# Minibinder substitutions against cellular retinoic acid-binding protein 2

The target is bovine cellular retinoic acid-binding protein 2, a small protein that carries retinoic acid inside cells.

Target sequence: MPNFSGNWKIIRSENFEDLLKVLGVNVMLRKIAVAAASKPAVEIKQEGDTFYIKTSTTVRTTEINFKIGEEFEEQTVDGRPCKSLVKWESENKMVCEQRLLKGEGPKTSWTRELTNDGELILTMTADDIVCTRVYVRE

Starting binder, 66 residues: EESIKELIKEIKKLLASGGGMSEKEIRVLIKILKSLVKAKRKGKNIKEVKEVLKVFLKVLKEAKKN

Backbone model:
């Protein structure tokens, strides 16, 4: 059974600025965010269906704790509070659906998948825009 | 290291003048600048801090042209 635990270093990122654009982030803030979030470091601790995920960039650190199948609070990628629910799509892929606590906006979701080659693939979706980020263990 | 101090000084100057930015935008930008200053003090990822500050300054200069 694959295990997501580890310290992960990013090796590829696609469509992050486009994701922020569809989320309504203005051009000035998008350009700064792309630079500031270009090399996130990710620490995952997994025990069964229980996860801790810490993401660190030059300007921001986030931490989430969740159990598969149980709603938890976090923020969308653009920082709005939401309820998240993670389910296994397969042995190696989890899918998270999100709903905003207040207000309206694009539908958001994310996935995390562990490949046979030892890569961690994060997708972040807002409406029809999909941002893909790929990590390897350090 | 001298150029990082100069970048921060120029960014502070542009944020203080406001021009073409909402108060909400300025507050977010100040928050980001504070995080970059904190990262500089820690001494880790100095090249990344400098690169972000360069982008920050470039973006602010372009916003004032419009």
């Amino acid at each position: 059974m694959p295990n997501f635990s580890g310290n992960w270093k990013i090796i590829r990122s696609e469509n992050f600025e486009d994701l922020l654009k569809v989320l309504g982030v203005n051009v000035m803030l998008r350009k700064i965010a792309v630079a500031a979030a270009s090399k996130p470091a990710v620490e995952i601790k997994q025990e069964g269906d229980t996860f801790y995920i810490k993401t660190s960039t030059t300007v921001r650190t986030t931490e989430i704790n969740f159990k598969i199948g149980e709603e938890f609070e976090e923020q969308t990628v653009d920082g709005r509070p939401c309820k998240s629910l993670v389910k296994w799509e397969s042995e190696n892929k989890m899918v998270c659906e999100q709903r905003l606590l207040k207000g309206e906006g694009p539908k958001t979701s994310w996935t995390r998948e562990l490949t046979n080659d030892g890569e961690l693939i994060l997708t972040m979706t807002a409406d029809d825009i999909v941002c893909t980020r790929v990590y390897v263990r350090e | 290291e001298e150029s990082i101090k100069e970048l921060i000084k120029e960014i502070k100057k542009l944020l203080a003048s406001g021009g073409g930015m909402s108060e909400k935008e300025i507050r977010v930008l100040i928050k980001i600048l504070k995080s970059l200053v904190k990262a500089k003090r820690k001494g880790k990822n100095i090249k990344e801090v400098k690169e972000v500050l360069k982008v920050f300054l470039k973006v602010l200069k372009e916003a004032k042209k419009n």

The site on the target is a largely nonpolar helical surface formed by Met28, Leu29, Lys31, Ile32, Ala35, Ala36 and Ser38, bordered by the loop residues Asn26, Lys39, Thr58 and Val59. The binder meets it mainly with helices 2 and 3.

All structures and outcomes here come from computation, and no affinity has been measured. Each trial makes several substitutions in the current lead, initially the starting binder, and is compared with it.

## Trial 1: M21P, L29V, F56L, V59L

All four positions are nonpolar contacts. Binder Met21, Leu29 and Val59 gather around target Met28, with the latter two also reaching target Leu29 and Lys31, respectively. Binder Phe56 covers target Ile32.

The result is a large predicted loss. No reliable binding arrangement emerges, perhaps because so much of one hydrophobic patch is reshaped at once.

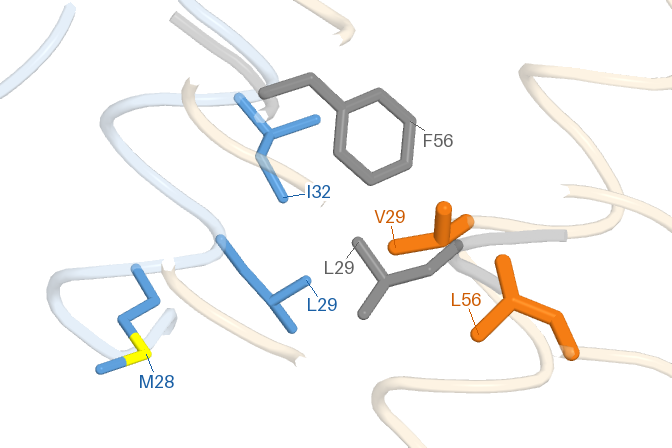
L29V and F56L near target Met28, Leu29 and Ile32, with old side chains gray, new ones orange and target residues blue. Dashes in these pictures mark polar contacts in a single prediction; the discussion ignores those that don't recur across predictions.

## Trial 2: E25K, V28I, I32V, V52L

E25K reverses the charge of a residue hydrogen-bonded to target Asn26. The other substitutions resize binder Val28, Ile32 and Val52, which rest on target Leu29, Ile32 and the Ala35–Ala36 pair, respectively.

This set is computed to be strongly unfavorable. Binder Lys25 lies against target Asn26 and Met28 without the hydrogen bond, and binder Val32 only grazes the target. Binder Ile28 keeps its partner and Leu52 adds target Thr58, so the weakened contacts at 25 and 32 are plausible causes.

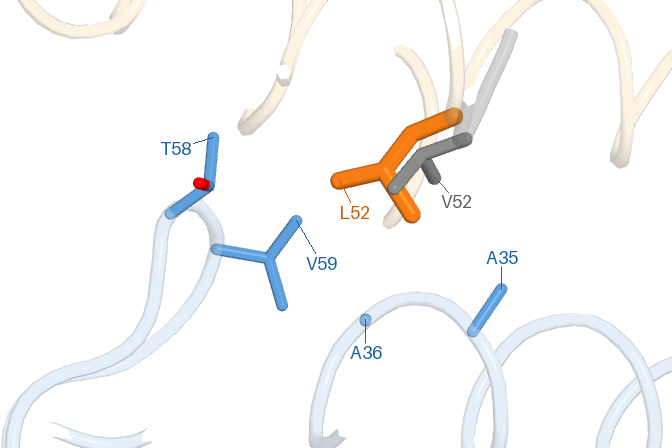
V52L beside target Ala35, Ala36, Thr58 and Val59.

## Trial 3: E25N, V28F, V52Y

E25N shortens the partner of target Asn26. V28F and V52Y put aromatic rings where valines meet target Leu29 and the two alanines.

Affinity is expected to fall sharply, and the complex cannot be modelled with confidence. Alanines let a neighboring helix approach closely, so a tyrosine may simply not fit.

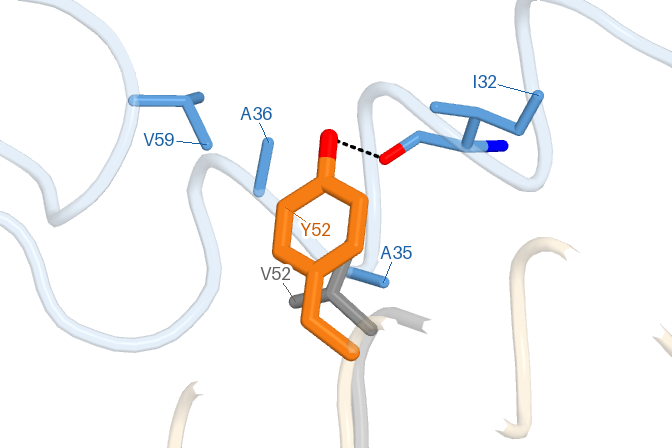
V52Y beside target Ile32, Ala35, Ala36 and Val59.

## Trial 4: E25Y, V49S, F56Q, A63F

V49S and F56Q make the contacts with target Thr58 and Ile32 polar. E25Y and A63F add rings in place of the hydrogen bond to target Asn26 and a light touch on target Met28.

A large predicted loss follows, with the binder's placement uncertain. Glutamine may cover an isoleucine poorly, though any of the four could contribute.

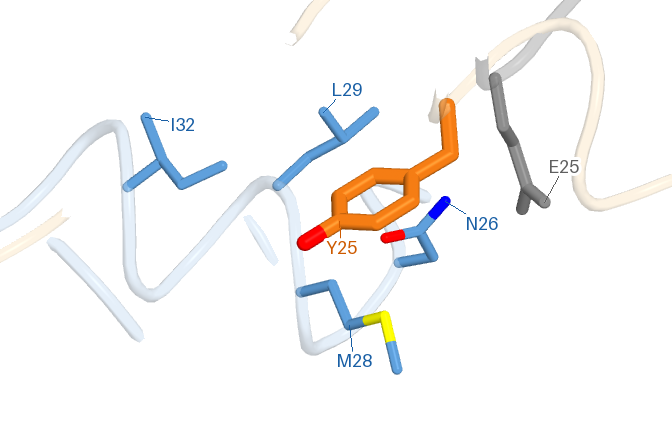
E25Y near target Asn26, Met28, Leu29 and Ile32.

## Trial 5: E25T, I32L, V52A, F56L

Binder Ile32 and Phe56, both against target Ile32, become leucines. V52A trims the contact with target Ala35 and Ala36, and E25T shortens the residue bonded to target Asn26.

The combination is computed to be highly unfavorable and yields no dependable complex. Removing nonpolar volume at 52 and 56 could leave the central interface underfilled.

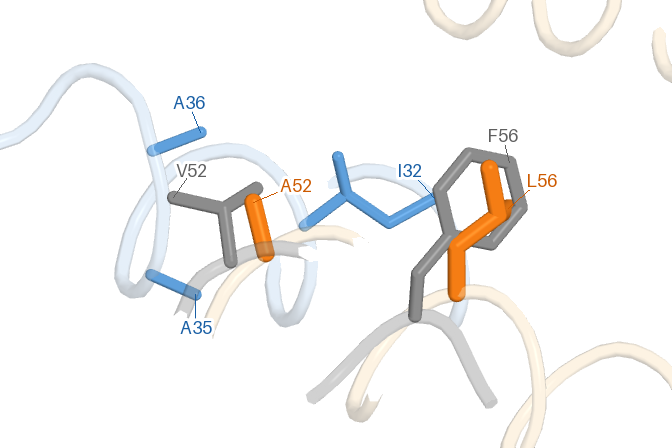
V52A and F56L opposite target Ile32, Ala35 and Ala36.

## Trial 6: K13E, S35A, V59A

K13E reverses a charge away from the interface. S35A removes a hydroxyl beside target Val59, and V59A shrinks the binder's contact with target Met28 and Lys31.

These substitutions are expected to reduce affinity greatly. With no trustworthy model of the complex, the cause stays open.

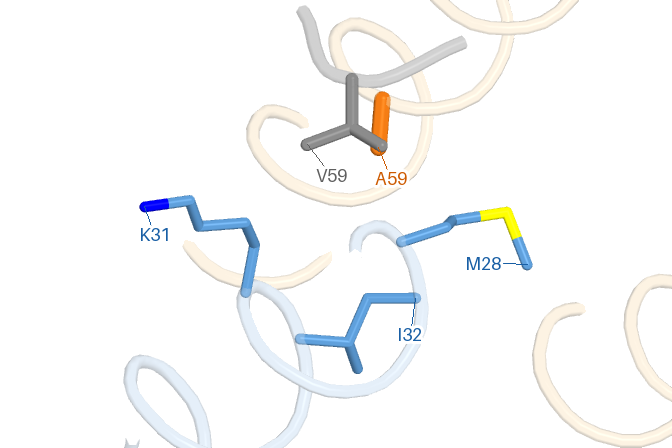
V59A near target Met28, Lys31 and Ile32.

## Trial 7: E25L, E48H, L60V

E25L and E48H replace glutamates that hydrogen-bond to target Asn26 and Thr58. L60V shortens a residue that skims target Met28.

The outcome is a predicted gain, and this variant becomes the current lead. Binder Leu25 settles against target Met28, while Val60 falls out of contact. Binder His48 keeps the Thr58 hydrogen bond, adds one to the backbone of target Ala36, and lies against Ala36 and Lys39. A nonpolar partner for methionine and a ring that both packs and hydrogen-bonds are each plausible benefits.

Helix 2 contacts also shift: binder Val28 moves to target Ile32, binder Ile32 to target Thr58, and binder Lys31 reaches target Val59. Binder Met21 leaves target Met28.

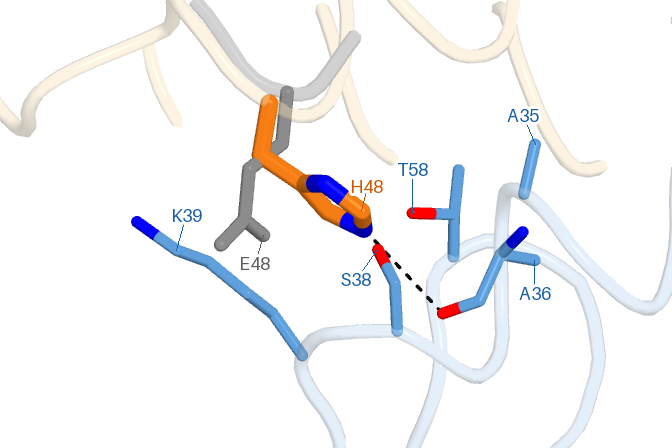
E48H among target Ala35, Ala36, Ser38, Lys39 and Thr58.

## Trial 8: I11S, R41E, V59A

Binder Ile11 and Arg41 make no lasting contact with the target, whereas binder Val59 spans target Met28, Lys31 and Ile32.

The set is computed to be unfavorable. Binder Ala59 retains only Met28, and the other two positions stay clear. Lost packing may matter, but serine at 11 could also weaken the binder's own core.

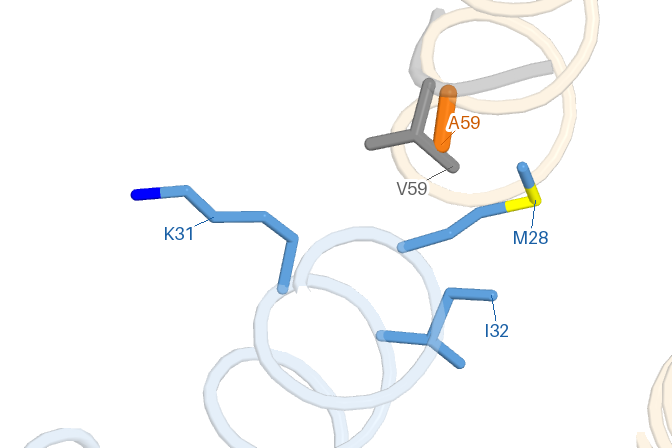
V59A opposite target Met28, Lys31 and Ile32.

## Trial 9: E1S, K12F, V28I

E1S and K12F lie outside the interface. V28I adds a carbon to the valine touching target Ile32.

Predicted affinity is essentially unchanged, so the current lead stays. Binder Ile28 brushes target Leu29, Ile32 and Val59, apparently without finding a better fit.

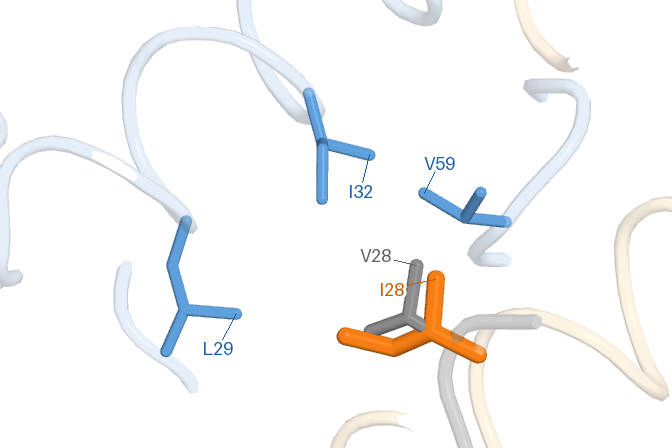
V28I near target Leu29, Ile32 and Val59.

## Trial 10: K24Q, V28A, V55S

K24Q neutralizes a lysine grazing target Leu29. V28A and V55S shrink valines lying against target Ile32 and Ala35.

Here the predicted loss is large. Binder Gln24 gains a hydrogen bond to target Asn26 and contact with Leu29, but binder Ala28 and Ser55 hardly reach the target, and binder Ile32 leaves Thr58. New hydrogen bonding seems insufficient to repay the lost nonpolar contact.

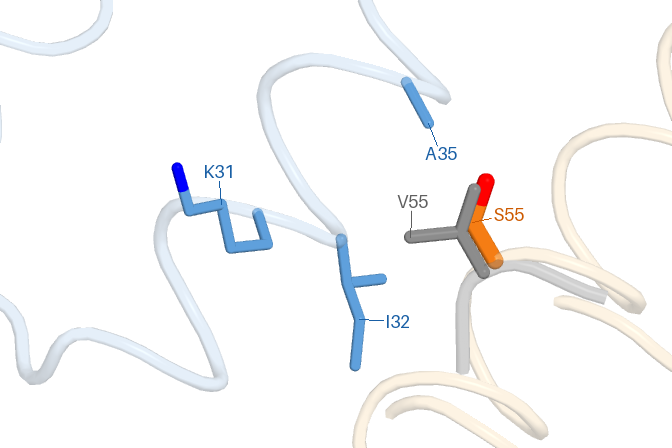
V55S near target Lys31, Ile32 and Ala35.

## Trial 11: E1S, S35A, N45D

Binder Ser35 now rests on target Thr58 and hydrogen-bonds to its backbone, a bond that S35A removes. E1S and N45D alter loop residues without persistent target contacts.

Together they are expected to enhance affinity, and all three are carried forward. Binder Ala35 touches Thr58 only lightly, Ser1 and Asp45 remain unengaged, and binder Lys31 gains a hydrogen bond to the backbone of target Val59. Alanine may stabilize helix 2, but the contacts do not clearly explain the result.

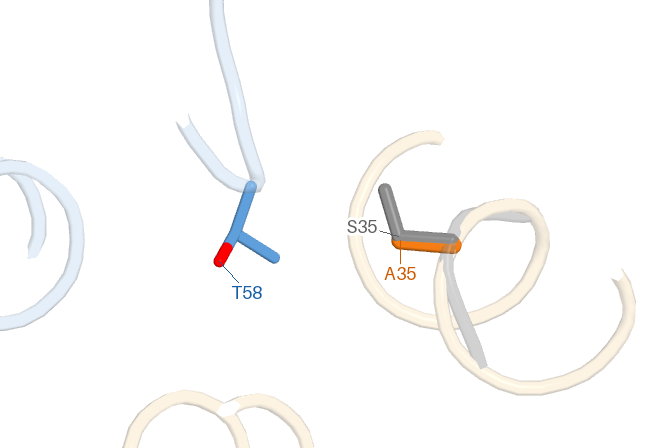
S35A beside target Thr58.

## Trial 12: K24E, H48L, V60I, A63E

H48L replaces the histidine that bonds to target Ala36 and Thr58. K24E and A63E place acids at a contact with target Leu29 and a glancing one with Met28. V60I enlarges a residue clear of the target.

This variant is computed to be markedly unfavorable. Binder Leu48 makes only faint contacts, and leucine's inability to supply the histidine's hydrogen bonds is a likely contributor. Binder Glu24 stays on target Leu29 and Glu63 meets Met28, while binder Ile32 and Val59 lose target Thr58 and Ile32, respectively.

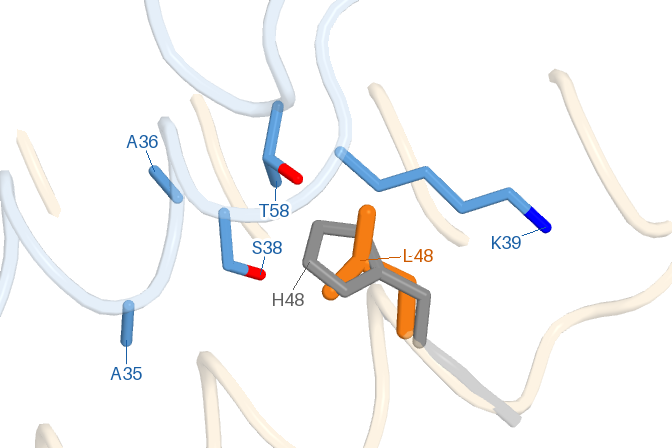
H48L among target Ala35, Ala36, Ser38, Lys39 and Thr58.

## Trial 13: K31M, I32V, H48F

K31M and H48F replace the binder's hydrogen-bonding partners for target Val59, Ala36 and Thr58. I32V shortens a side chain against target Thr58 and Val59.

A steep drop in affinity is predicted, and no convincing complex forms in the model. Phenylalanine keeps a ring but lacks histidine's nitrogens, suggesting that shape alone may not suffice at this polar edge.

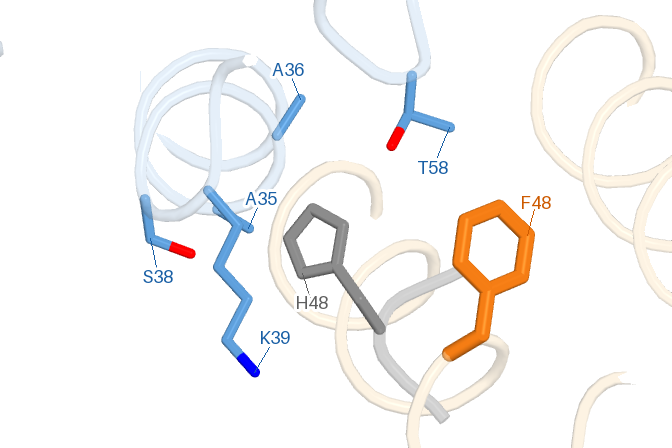
H48F, laid onto the earlier design's pose, near target Ala35, Ala36, Ser38, Lys39 and Thr58.

## Trial 14: A35L, V52A, V59I, V60I

A35L enlarges a light contact with target Thr58, and V52A shrinks the residue over target Ala35, Ala36 and Thr58. Binder Val59, against target Met28, Lys31 and Ile32, becomes isoleucine, as does the noncontacting Val60.

The predicted loss is severe and the binding geometry unresolved. Crowding at 35 or 59 and a gap at 52 are all possible causes.

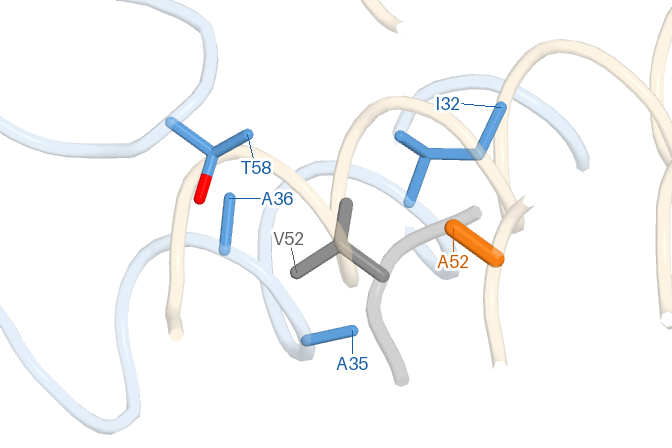
V52A, laid onto the earlier design's pose, opposite target Ile32, Ala35, Ala36 and Thr58.

## Trial 15: L25V, V28L, V59I

These conservative swaps affect binder Leu25 on target Met28, binder Val28 on target Ile32, and binder Val59, which touches both as well as target Lys31.

They are computed to be very unfavorable, leaving no credible placement. All remain hydrophobic, so length and branching probably matter here.

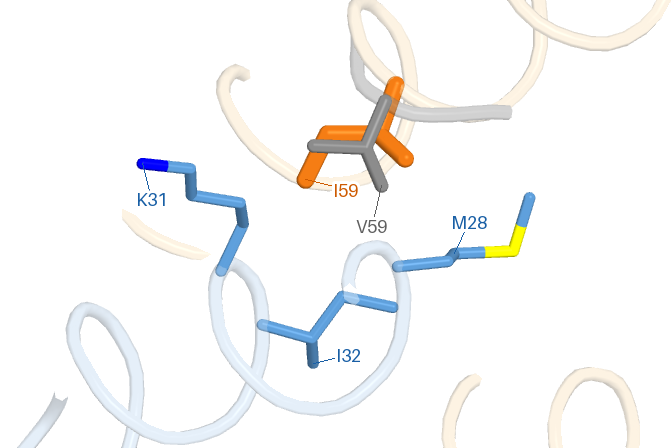
V59I near target Met28, Lys31 and Ile32.

## Trial 16: V28R, K40Y, R41E, V59A

V28R puts a long, charged residue where valine meets target Ile32. V59A trims the contact with target Met28, Lys31 and Ile32, while K40Y and R41E lie off the interface.

The set brings a predicted gain and becomes the current lead. Binder Arg28 lies against target Leu29, probably using its aliphatic stem, and Ala59 keeps only Met28. Binder Met21 returns to target Met28 and Leu25 spreads onto target Asn26 and Leu29, although binder Lys24 and Lys31 lose their contacts.

R41E and V59A also featured in the predicted loss of trial 8, so their effect seems to depend on the accompanying residues, or to be outweighed by them.

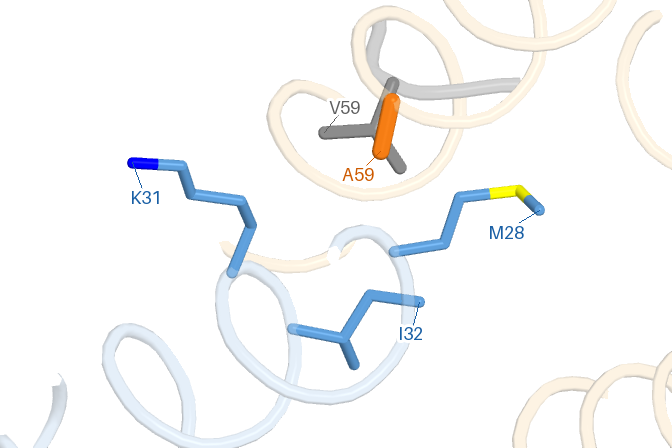
V59A alongside target Met28, Lys31 and Ile32.

## Trial 17: K13E, G19K, R28Q, L29G

Binder Arg28 and Leu29 both touch target Leu29. R28Q removes the charge from one and L29G the whole side chain from the other. K13E and G19K are away from the target.

Affinity is expected to improve, and all four substitutions are kept. Binder Gln28 holds target Leu29, while Gly29 just brushes Met28. Binder Ile32 regains target Ile32 and Val60 reaches Met28. Glycine usually costs helix stability, but here it may make room for a closer approach.

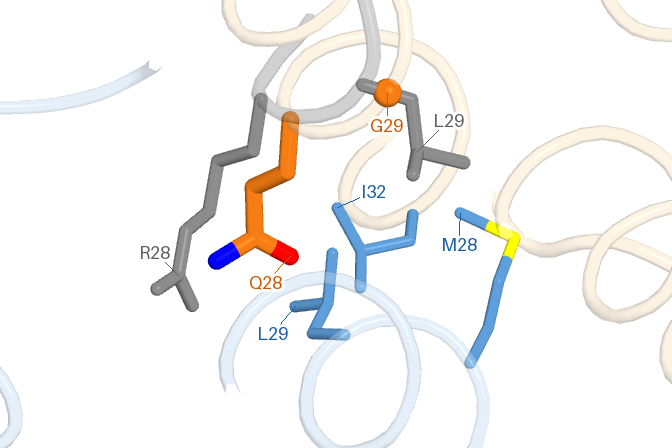
L29G and R28Q near target Met28, Leu29 and Ile32.

## Trial 18: L25I, A35E, D45A, F56E

L25I rebranches the residue spanning target Asn26, Met28 and Leu29. A35E and F56E put acids against target Val59 and Ile32. D45A removes a salt bridge that binder Asp45 now makes with target Lys39.

The result is a substantial predicted loss. Binder Ile25 retains only Met28, Met21 and Ala63 withdraw from it, and Ala45 is out of contact. Both glutamates stay against nonpolar partners, where shedding water is probably costly.

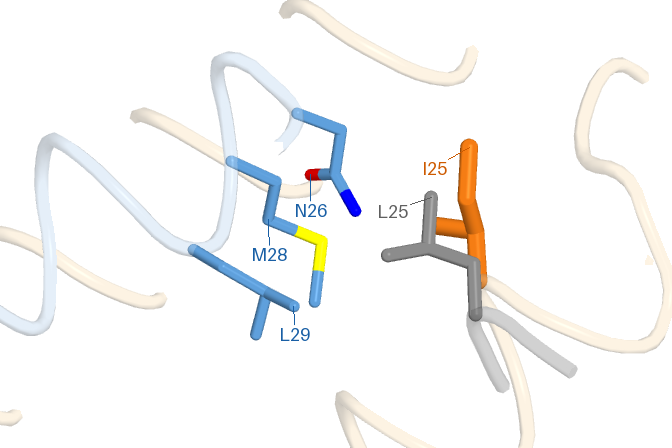
L25I beside target Asn26, Met28 and Leu29.

## Trial 19: A35W, A59L, V60T

A35W and A59L enlarge alanines touching target Val59 and Met28. V60T adds a hydroxyl to another Met28 contact.

These substitutions are expected to reduce affinity considerably. Binder Trp35 extends to target Arg60, Leu59 switches to target Lys31, and Thr60 scarcely reaches Met28. Binder His48 finds hydrogen bonds to the target's Ala35 backbone and Ser38 but leaves Lys39, and the Asp45 salt bridge breaks. The added bulk may push the binder out of register.

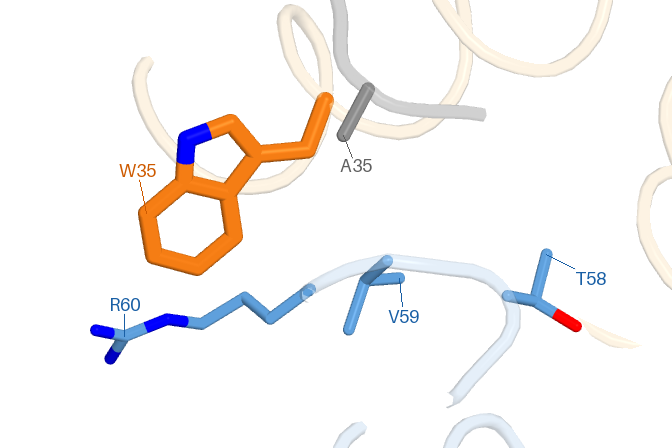
A35W near target Thr58, Val59 and Arg60.

## The final design

The best design is that of trial 17, which accumulates the substitutions of trials 7, 11, 16 and 17. It shows a large predicted gain over the start, with a confidently modelled interface.

Final sequence: SESIKELIKEIKELLASGKGMSEKLIRQGIKILKALVKAYEKGKDIKHVKEVLKVFLKAVKEAKKN

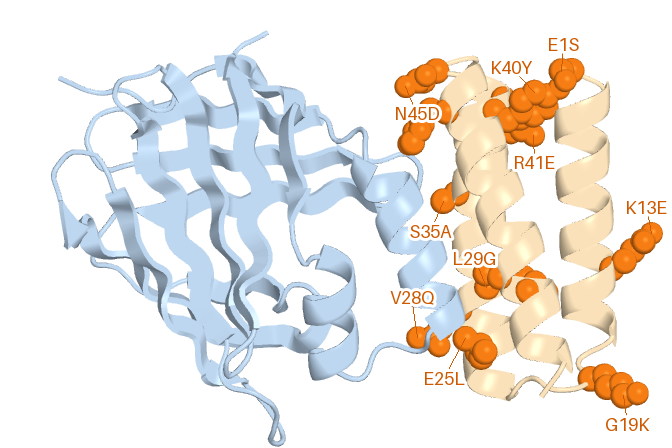
The final complex, with the target pale blue, the binder pale orange and side chains that differ from the start as orange spheres.

## What this target wants from a binder

No substitution was tested alone, so these preferences are inferences. The predictions favor a close-fitting nonpolar face. Binder Met21, Leu25, Ala59, Val60 and Ala63 surround target Met28, with leucine preferred at 25 over valine or isoleucine. Binder Ile32 and Phe56 cover target Ile32, while Val52 and Val55 fit over target Ala35 and its neighbors. Every set that altered 32, 52, 55 or 56 gave a large predicted loss.

Binder Ala35 and Leu36 meet target Val59. Small residues are favored at binder 35 and 59, although alanine at either appears in both predicted gains and losses. Glycine is accommodated at 29, and position 28 accepts a long polar side chain, arginine or glutamine, against target Leu29. At the polar edge, the predictions favor binder His48 and Asp45 beside target Lys39.

They disfavor added bulk at binder 35 or 59, a purely hydrophobic residue at 48, resizing Val52, and polar or charged replacements at 55 and 56.